Scientist: Let's start from the sequences. The target is an RNA 2',3'-cyclic phosphodiesterase from Bacillaceae: MGRKPHYFLAIGLPDETKRELYLNKEKIKSHFPFKTWVYEQDYHITLAFLGSIEDPQQLLALIEKVSTIAEQYNRFRLELTSFGTFGQDEHPRILWYGIHKNETLFLLQKDIYKACIELGFLLDTRPYSPHITIGRKWKGEKIFNIKALNNASWLLNNHKVFKVNQLSLYQTDIESIPKYKPIKFFSLENNRQ
And the starting binder, a 63-residue minibinder: MRISRAVRRRVERRLRRFFGDDPTAEEIANIVELFQQFAADFPDFDDDDLDDILDAFFDEYFS

Modelled complex:
Amino acid sequence: MGRKPHYFLAIGLPDETKRELYLNKEKIKSHFPFKTWVYEQDYHITLAFLGSIEDPQQLLALIEKVSTIAEQYNRFRLELTSFGTFGQDEHPRILWYGIHKNETLFLLQKDIYKACIELGFLLDTRPYSPHITIGRKWKGEKIFNIKALNNASWLLNNHKVFKVNQLSLYQTDIESIPKYKPIKFFSLENNRQ
Amino acid sequence: MRISRAVRRRVERRLRRFFGDDPTAEEIANIVELFQQFAADFPDFDDDDLDDILDAFFDEYFS
């Protein structure tokens, strides 16, 4: 998989939320065999995947536009819901943690999407589905049972509500642990006015 | 169009399996174009590698 780094814009998670996701993931791993797992440091909520950026002027313009957008938003709160999957229900490709619908998040993502299109990025045109990826590729011999996972008595739920203070531009290095390097932070406003 | 027919079919299949709906022709074309940009990093890529590279693409772009 050696190739050029890719970039994406995302919301990082607070350390206590990442730690709780990690602790839950270690228990999930014991009962629900997926092939690969996201590292604690790599948990995030994607806003837009950008791919390669070979033009330095495109990168500088992106940073400027995203900074301007971030200044228009007050810091806000998100709440995690429950686990879900992408792929076949019985043999899922992605295990994720869901996010309660939040109008500010969707407006922010819409502004980010529009800015990226205006800068010439090719983006996924499907509707935004915010989530936190936990693991990939079901490998169990039995059918995956999402209800058993979501009803597990050992799940921790102490840090499911958190404040979003900033967004970040990440660069991927798939050969590293952690895989995602934040290269720029964009602070949201702390009570506009 | 010629080389992308096999890619297009595999992308369509993955979109159905990954998201559970019938993708439109425009959605498939969009994802094929994204994949072609992704795959440009694999100059020795051939048909035997296609499914592995598509799997990596879907993991990166949609997770």

Scientist: Where does the binder sit?

Colleague: Over a groove rich in positive charge. The target offers Arg3, Lys4, Arg93, Arg126, Arg136 and Lys137, with His6, His44 and His131 among them, and greasy patches at Phe49, Phe86, Ile94, Leu122 and Leu123. His44 and His131 belong to the paired His-x-Thr motifs that mark this enzyme family's active site. The binder is three helices, and all three reach the target. None of this is measured: a structure prediction model supplies the poses, and its confidence in each interface decides whether a mutation counts as helping or hurting.

Scientist: Take P23W, in the loop between helices 1 and 2. Is it expected to be affinity-enhancing or affinity-reducing?

Colleague: Expected to be enhancing, by a large margin, so Trp23 joins the reference. Pro23 hardly meets the target, whereas Trp23 packs against the target's Arg126. A likely reason is that a broad aromatic ring suits the flat, charged end of an arginine. Nearby, the binder's Phe19 moves from Arg126 to Gly87 and Arg93.

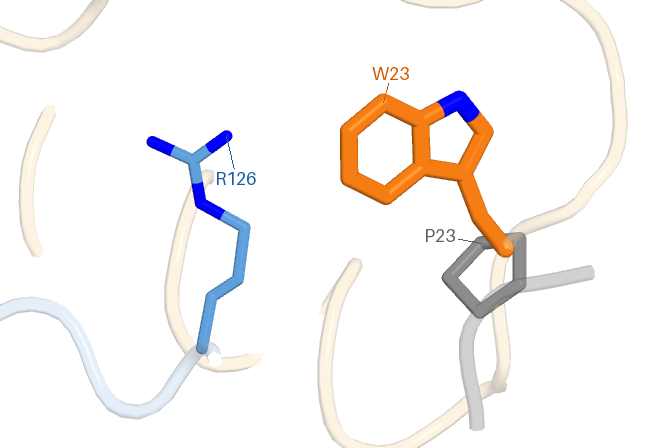
P23W, with the old side chain in gray, the new one in orange and the target's Arg126 in blue. Each close-up shows one of several predicted models, with close polar atoms joined by dashes; the text follows the consensus of the predictions, so the two can differ.

Scientist: Next, E33A/Y61Q, on helices 2 and 3. After these mutations, is the binding to the target going down?

Colleague: No, it is predicted to stay level, so the reference is unchanged. Glu33 packs on the target's Leu122, and Ala33 only grazes it. Tyr61 packs on Phe49, and its backbone hydrogen-bonds to Arg126; Gln61 keeps only light contact there. Perhaps those contacts were adding little.

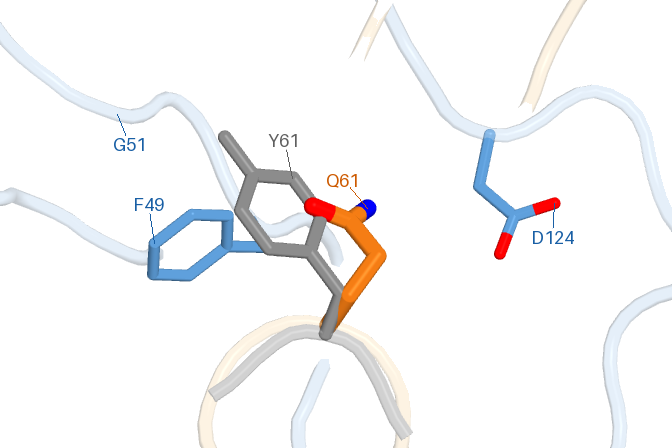
Y61Q, with the target's Phe49, Gly51 and Asp124.

Scientist: Assess whether E33A/Q37K/Y61Q/S63D is likely to gain or lose affinity. It repeats that pair and adds a change on helix 2 and one at the last residue.

Colleague: Likely to gain affinity, by a plain step, and all four mutations enter the reference. Gln37 packs on Leu122; Lys37's side chain instead hydrogen-bonds to the backbone of the target's Ser52. Ser63 has a hydrogen bond to Arg136. Asp63 forms a salt bridge with that arginine and hydrogen bonds to His44, Thr133 and Tyr180, while its backbone bonds to Thr46. Since E33A/Y61Q alone is level, the gain probably comes from Q37K, S63D or both, and an acid facing an arginine makes sense.

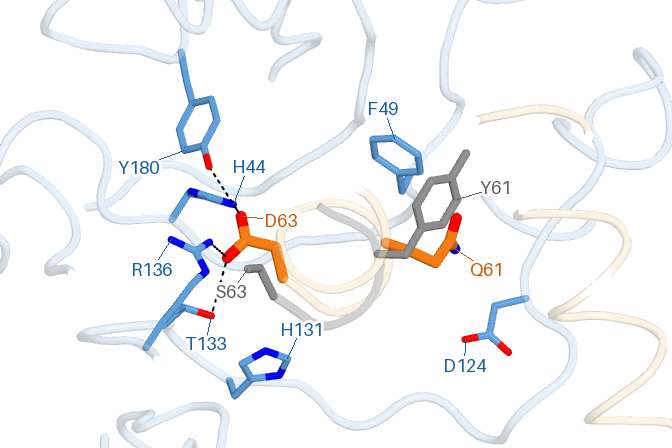
S63D and Y61Q, with the target's His44, Phe49, Asp124, His131, Thr133, Arg136 and Tyr180.

Scientist: D59E/Q61D keeps the charge at one helix 3 position and adds one at another. Enhancing or reducing?

Colleague: Expected to be strongly reducing; the reference stays. Asp59 makes salt bridges with the target's Arg93 and Arg136. Glu59 keeps its packing and backbone bond at Arg136 but loses both salt bridges. Asp61 gains hydrogen bonds to His44 and Thr46, yet the neighboring Glu60 loses its salt bridge with Arg3. The lost charge pairs probably outweigh the new bonds, though the two mutations can't be separated.

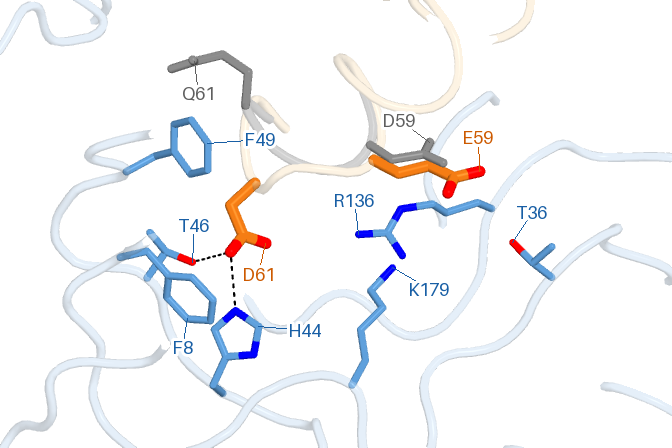
D59E and Q61D, with the target's Phe8, Thr36, His44, Thr46, Phe49, Arg136 and Lys179.

Scientist: L34Y/K37T/F38Q/D63E changes three helix 2 positions and the last residue. Does binding go down?

Colleague: Yes, the prediction is a large drop, and the reference holds. The model no longer places this variant with any confidence, so there are no new contacts to read. In the reference, Leu34 packs on the target's Leu122, Leu123 and Asp124, Phe38 packs on His6 and Phe49, and Lys37 and Asp63 make the bonds described above. F38Q swaps a greasy ring for a polar group, which may hurt, but no single mutation can be blamed.

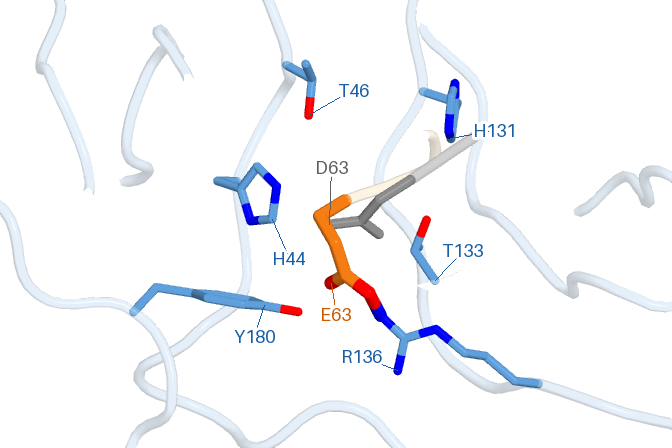
D63E, with the target's His44, Thr46, His131, Thr133, Arg136 and Tyr180.

Scientist: W23Y/L34V trims the loop aromatic and the helix 2 leucine. Likely to gain or lose affinity?

Colleague: Likely neither; predicted affinity holds, and the reference is kept. Tyr23 still packs on the target's Arg126, so the aromatic contact survives. Val34 keeps Leu122 but gives up Leu123 and Asp124. The binder's Phe18 picks up packing on Phe86 and Gly87, which may offset that.

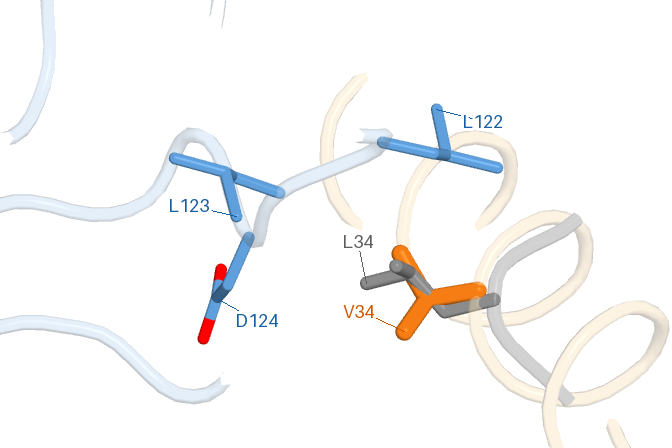
L34V, with the target's Leu122, Leu123 and Asp124.

Scientist: What about K37R/D41E/E60D/D63P? Three of these keep their charge, and the fourth puts a proline at the end. Enhancing or reducing?

Colleague: Expected to be reducing, and heavily; nothing is carried forward. Again the pose can't be trusted. At stake are Asp41's hydrogen bonds to the target's His6 and Ser52, Glu60's salt bridge with Arg3 and hydrogen bond to His6, and Asp63's whole set. Proline can't supply Asp63's charge, a plausible part of the loss, but the four changes come as a block.

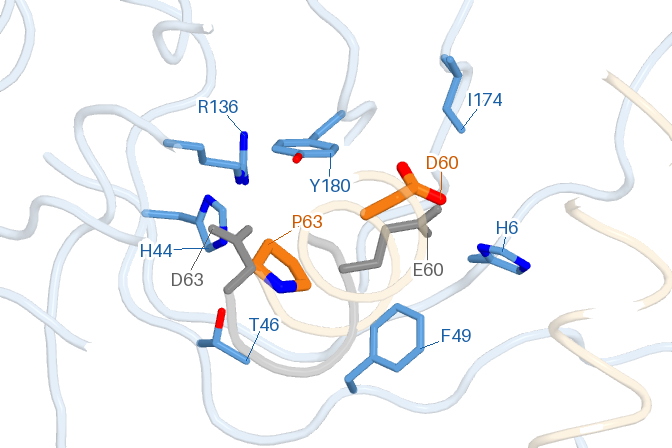
D63P and E60D, with the target's His6, His44, Thr46, Phe49, Arg136, Ile174 and Tyr180.

Scientist: Then D63V alone, at the last residue. Is the binding going down?

Colleague: Yes, it is predicted to go down plainly, and Asp63 stays. Val63 packs on the target's Phe8, and its backbone still bonds to His44 and Thr46. The salt bridge with Arg136 and the side-chain hydrogen bonds are gone. With only one mutation, the inference is cleaner: a greasy side chain can't answer the arginine's charge.

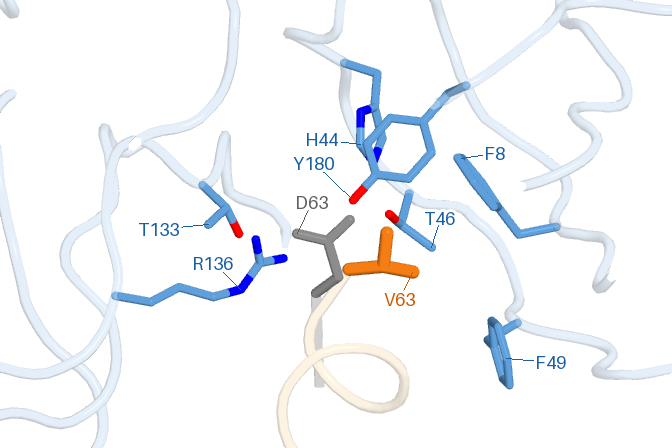
D63V, with the target's Phe8, His44, Thr46, Phe49, Thr133, Arg136 and Tyr180.

Scientist: Assess A33I/D41A/D59E/E60D, spread over helices 2 and 3.

Colleague: Likely to lose affinity, by a large margin, so the reference remains. No reliable pose comes out. Ala33 barely meets the target, but Asp41, Asp59 and Glu60 face Lys4, His6, Arg93, Arg136 and Arg3. D41A removes an acid from a basic surface, a reasonable suspect, though the group hides each mutation's share.

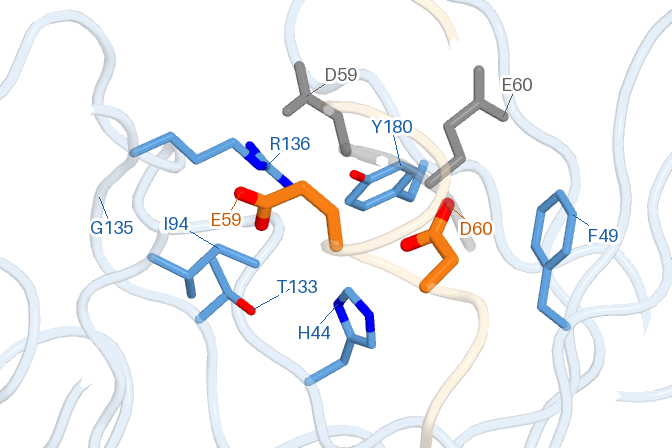
E60D and D59E, the variant laid onto the earlier design's pose, with the target's His44, Phe49, Ile94, Thr133, Gly135, Arg136 and Tyr180.

Scientist: L34F/D63S enlarges the helix 2 leucine and returns the last residue to serine. Enhancing or reducing?

Colleague: Expected to be strongly reducing; the reference doesn't move. The model loses its confident pose here too. Phe34 is bulkier than the leucine that packs on Leu122, Leu123 and Asp124, and Ser63 has no charge for Arg136. Either could matter, and the pair doesn't say which.

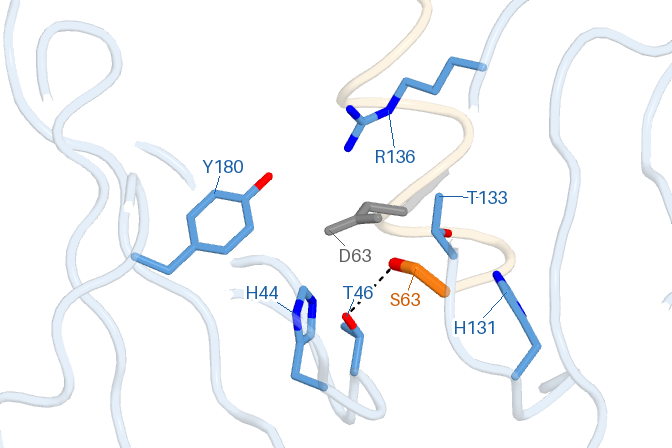
D63S, with the target's His44, Thr46, His131, Thr133, Arg136 and Tyr180.

Scientist: F42Y, just past helix 2: does it bring binding down?

Colleague: No, predicted binding stays level, and Phe42 is kept. Either ring packs on the target's Arg3. The added hydroxyl makes no new contact with the target, which fits the flat result.

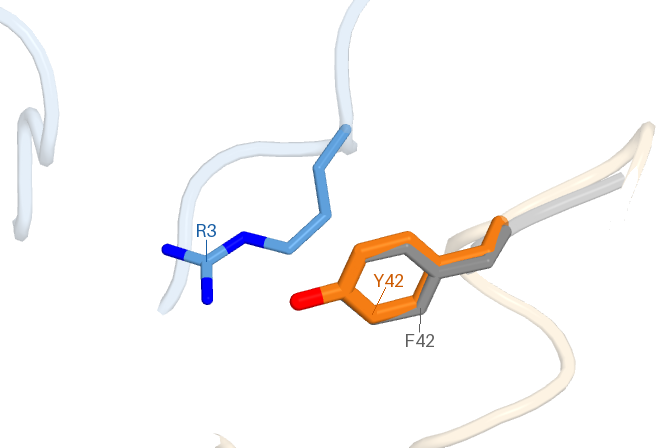
F42Y, with the target's Arg3.

Scientist: Is D41Y/D63N, on helix 2 and at the last residue, likely to gain or lose?

Colleague: Likely to lose affinity, and by a lot; the reference stands. Tyr41 still packs on the target's Lys4 and hydrogen-bonds to Ser52, but the bond to His6 goes. Asn63 keeps only a backbone bond to His44. Two acids have left a basic site, which probably costs more than the remaining contacts return.

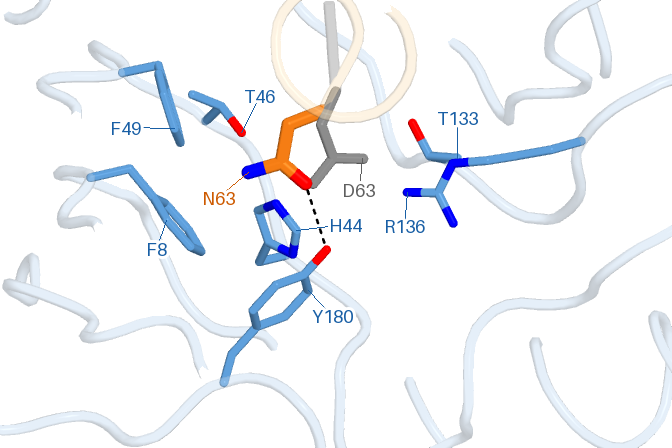
D63N, with the target's Phe8, His44, Thr46, Phe49, Thr133, Arg136 and Tyr180.

Scientist: And D41N/D63N, with asparagine at both positions?

Colleague: Expected to be reducing, plainly but less severely than the tyrosine version. The reference is unchanged. Asn41 only brushes the target's Met1, Lys4 and His6. Asn63 hydrogen-bonds to His44 and Thr46, and its backbone to His131, but the salt bridge with Arg136 is lost. Asparagine is close to aspartate in size but neutral, so missing charge is the likely theme.

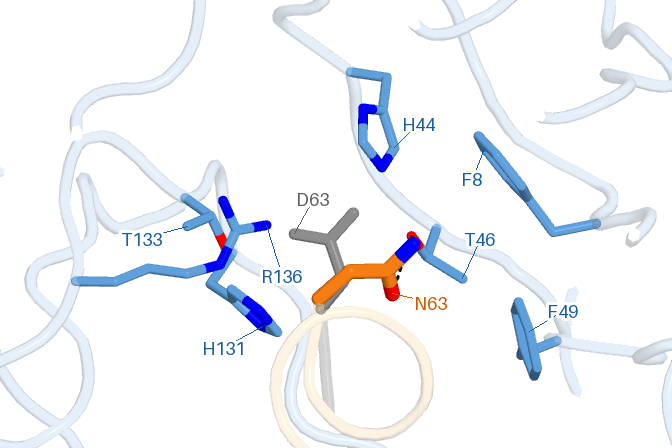
D63N, with the target's Phe8, His44, Thr46, Phe49, His131, Thr133 and Arg136.

Scientist: A33K/K37R places two basic residues on helix 2. Is the binding going down?

Colleague: No, it is predicted to stay about where it is, and the reference keeps Ala33 and Lys37. Lys33 touches the target's Leu122 as lightly as alanine does. Arg37 keeps the bond to Ser52's backbone and adds one to its side chain. Both Lys37 and Arg37 carry a positive charge and can hydrogen-bond, which may be why they look interchangeable.

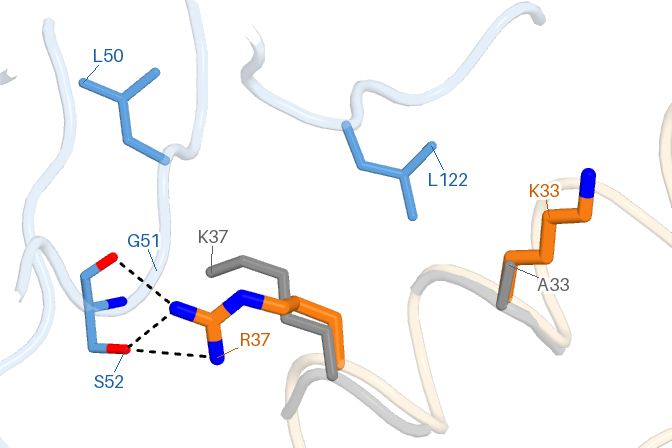
K37R and A33K, with the target's Leu50, Gly51, Ser52 and Leu122.

Scientist: Assess G20N, in the loop after helix 1.

Colleague: Likely neither; affinity is predicted to hold, and Gly20 stays. Glycine makes no steady contact, and Asn20 only skims the target's Gly87. With so little contact either way, a flat result is unsurprising.

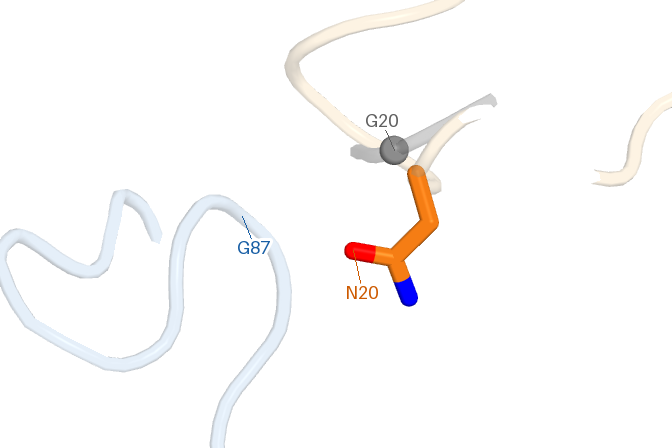
G20N, with the target's Gly87.

Scientist: F18H/A33W/D55E/F62W touches all three helices. Enhancing or reducing?

Colleague: Expected to be reducing, by a large margin, so none of it is adopted. The whole pose shifts. His18 loses Phe18's packing on the target's Arg93 and its backbone bonding with Gly87. Asp55 has salt bridges with Arg93 and Lys137; Glu55 only grazes Arg136. Trp62 packs on Phe86 instead of Arg126. Lost charge pairing may contribute, but a moved pose with four mutations allows no finer reading.

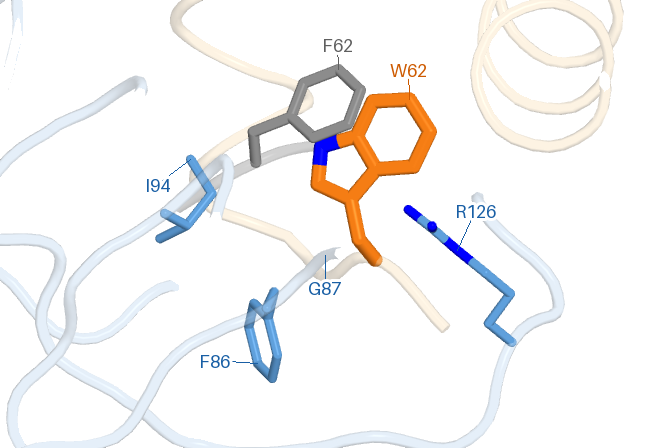
F62W, the old binder laid onto the new pose, with the target's Phe86, Gly87, Ile94 and Arg126.

Scientist: Does F42H/F58Y, after helix 2 and on helix 3, lower binding?

Colleague: No, the prediction is level, and both phenylalanines remain. His42 packs on the target's Arg3 as Phe42 does. Tyr58, like Phe58, has only slight contact, near Arg93. Position 42 keeps an aromatic ring, which may be enough.

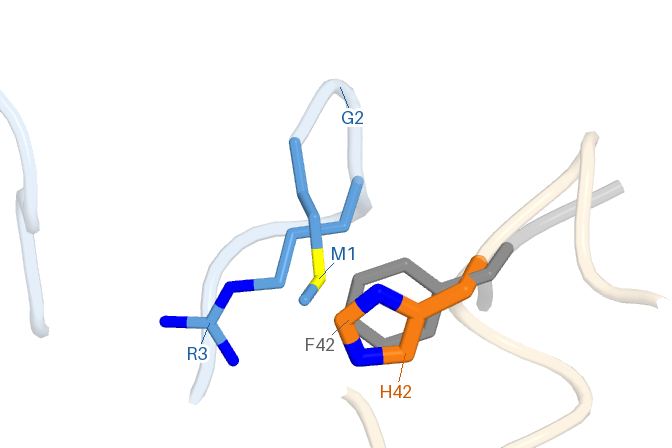
F42H, with the target's Met1, Gly2 and Arg3.

Scientist: F19L/I31L puts leucine on helix 1 and on helix 2. Gain or loss?

Colleague: Likely to gain affinity, a plain improvement, and both leucines enter the reference. Phe19 packs on the target's Phe86, Arg93 and Ile94, while Leu19 packs on Arg126. Leu31 packs on Asp124, which Ile31 barely reaches. The binder's Phe18 adds packing on Phe86 and Gly87, perhaps because the smaller Leu19 leaves it room. Which leucine matters more isn't resolved.

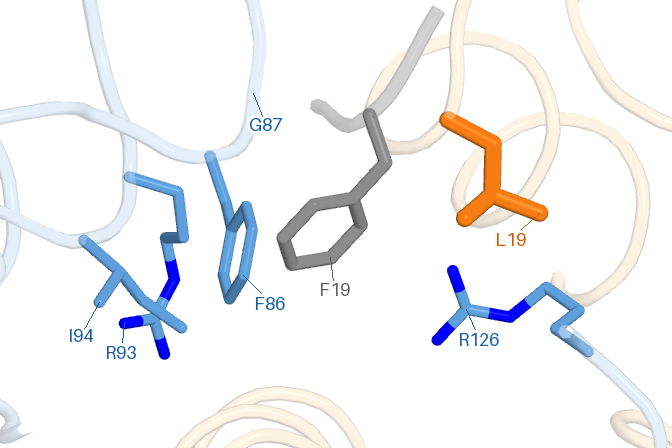
F19L, with the target's Phe86, Gly87, Arg93, Ile94 and Arg126.

Scientist: So which design is the overall best?

Colleague: This last reference, which carries F19L, P23W, I31L, E33A, Q37K, Y61Q and S63D. It is predicted to be far better than the start: MRISRAVRRRVERRLRRFLGDDWTAEEIANLVALFQKFAADFPDFDDDDLDDILDAFFDEQFD

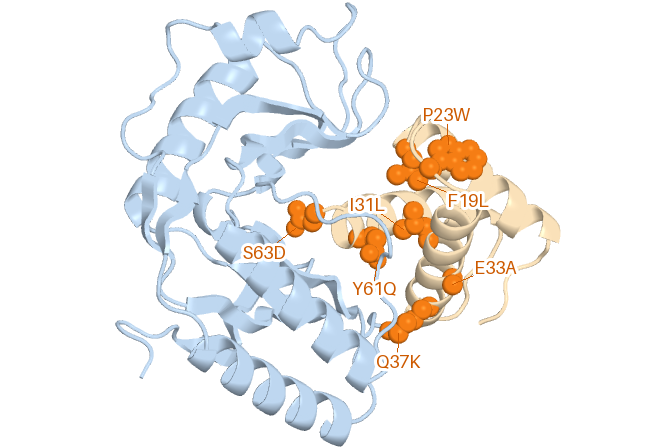
The whole final complex, target in pale blue and binder in pale orange, with the side chains that differ from the start as orange spheres.

Scientist: What does this target want from a binder, then?

Colleague: Above all, the predictions favor acids facing its basic groove. Asp63 has the clearest case: valine alone weakens the prediction, and every other replacement tried there sits in a losing variant. Asp41, Asp55, Asp59 and Glu60 look important too, but they were only changed in groups. Even Asp-for-Glu swaps, in either direction, appear only in losing groups, so equal charge is no guarantee.

Next come aromatic and greasy contacts. Position 23 favors an aromatic ring against Arg126, with tryptophan and tyrosine about equal. Position 34 accepts leucine or valine; phenylalanine and tyrosine appear only in failures with other changes. Phe18 and Phe38 are best left alone, on similarly grouped evidence. Leucine at 19 and 31 is favored as a pair.

Position 37 suits lysine or arginine, reaching Ser52. Position 42 tolerates phenylalanine, tyrosine or histidine, and position 20 takes glycine or asparagine. Position 33 accepts alanine or lysine, while isoleucine and tryptophan there occur only in losing groups.

What to avoid is neutralizing the acids, or changing several contact residues at once. Whether any of these designs truly binds remains unknown.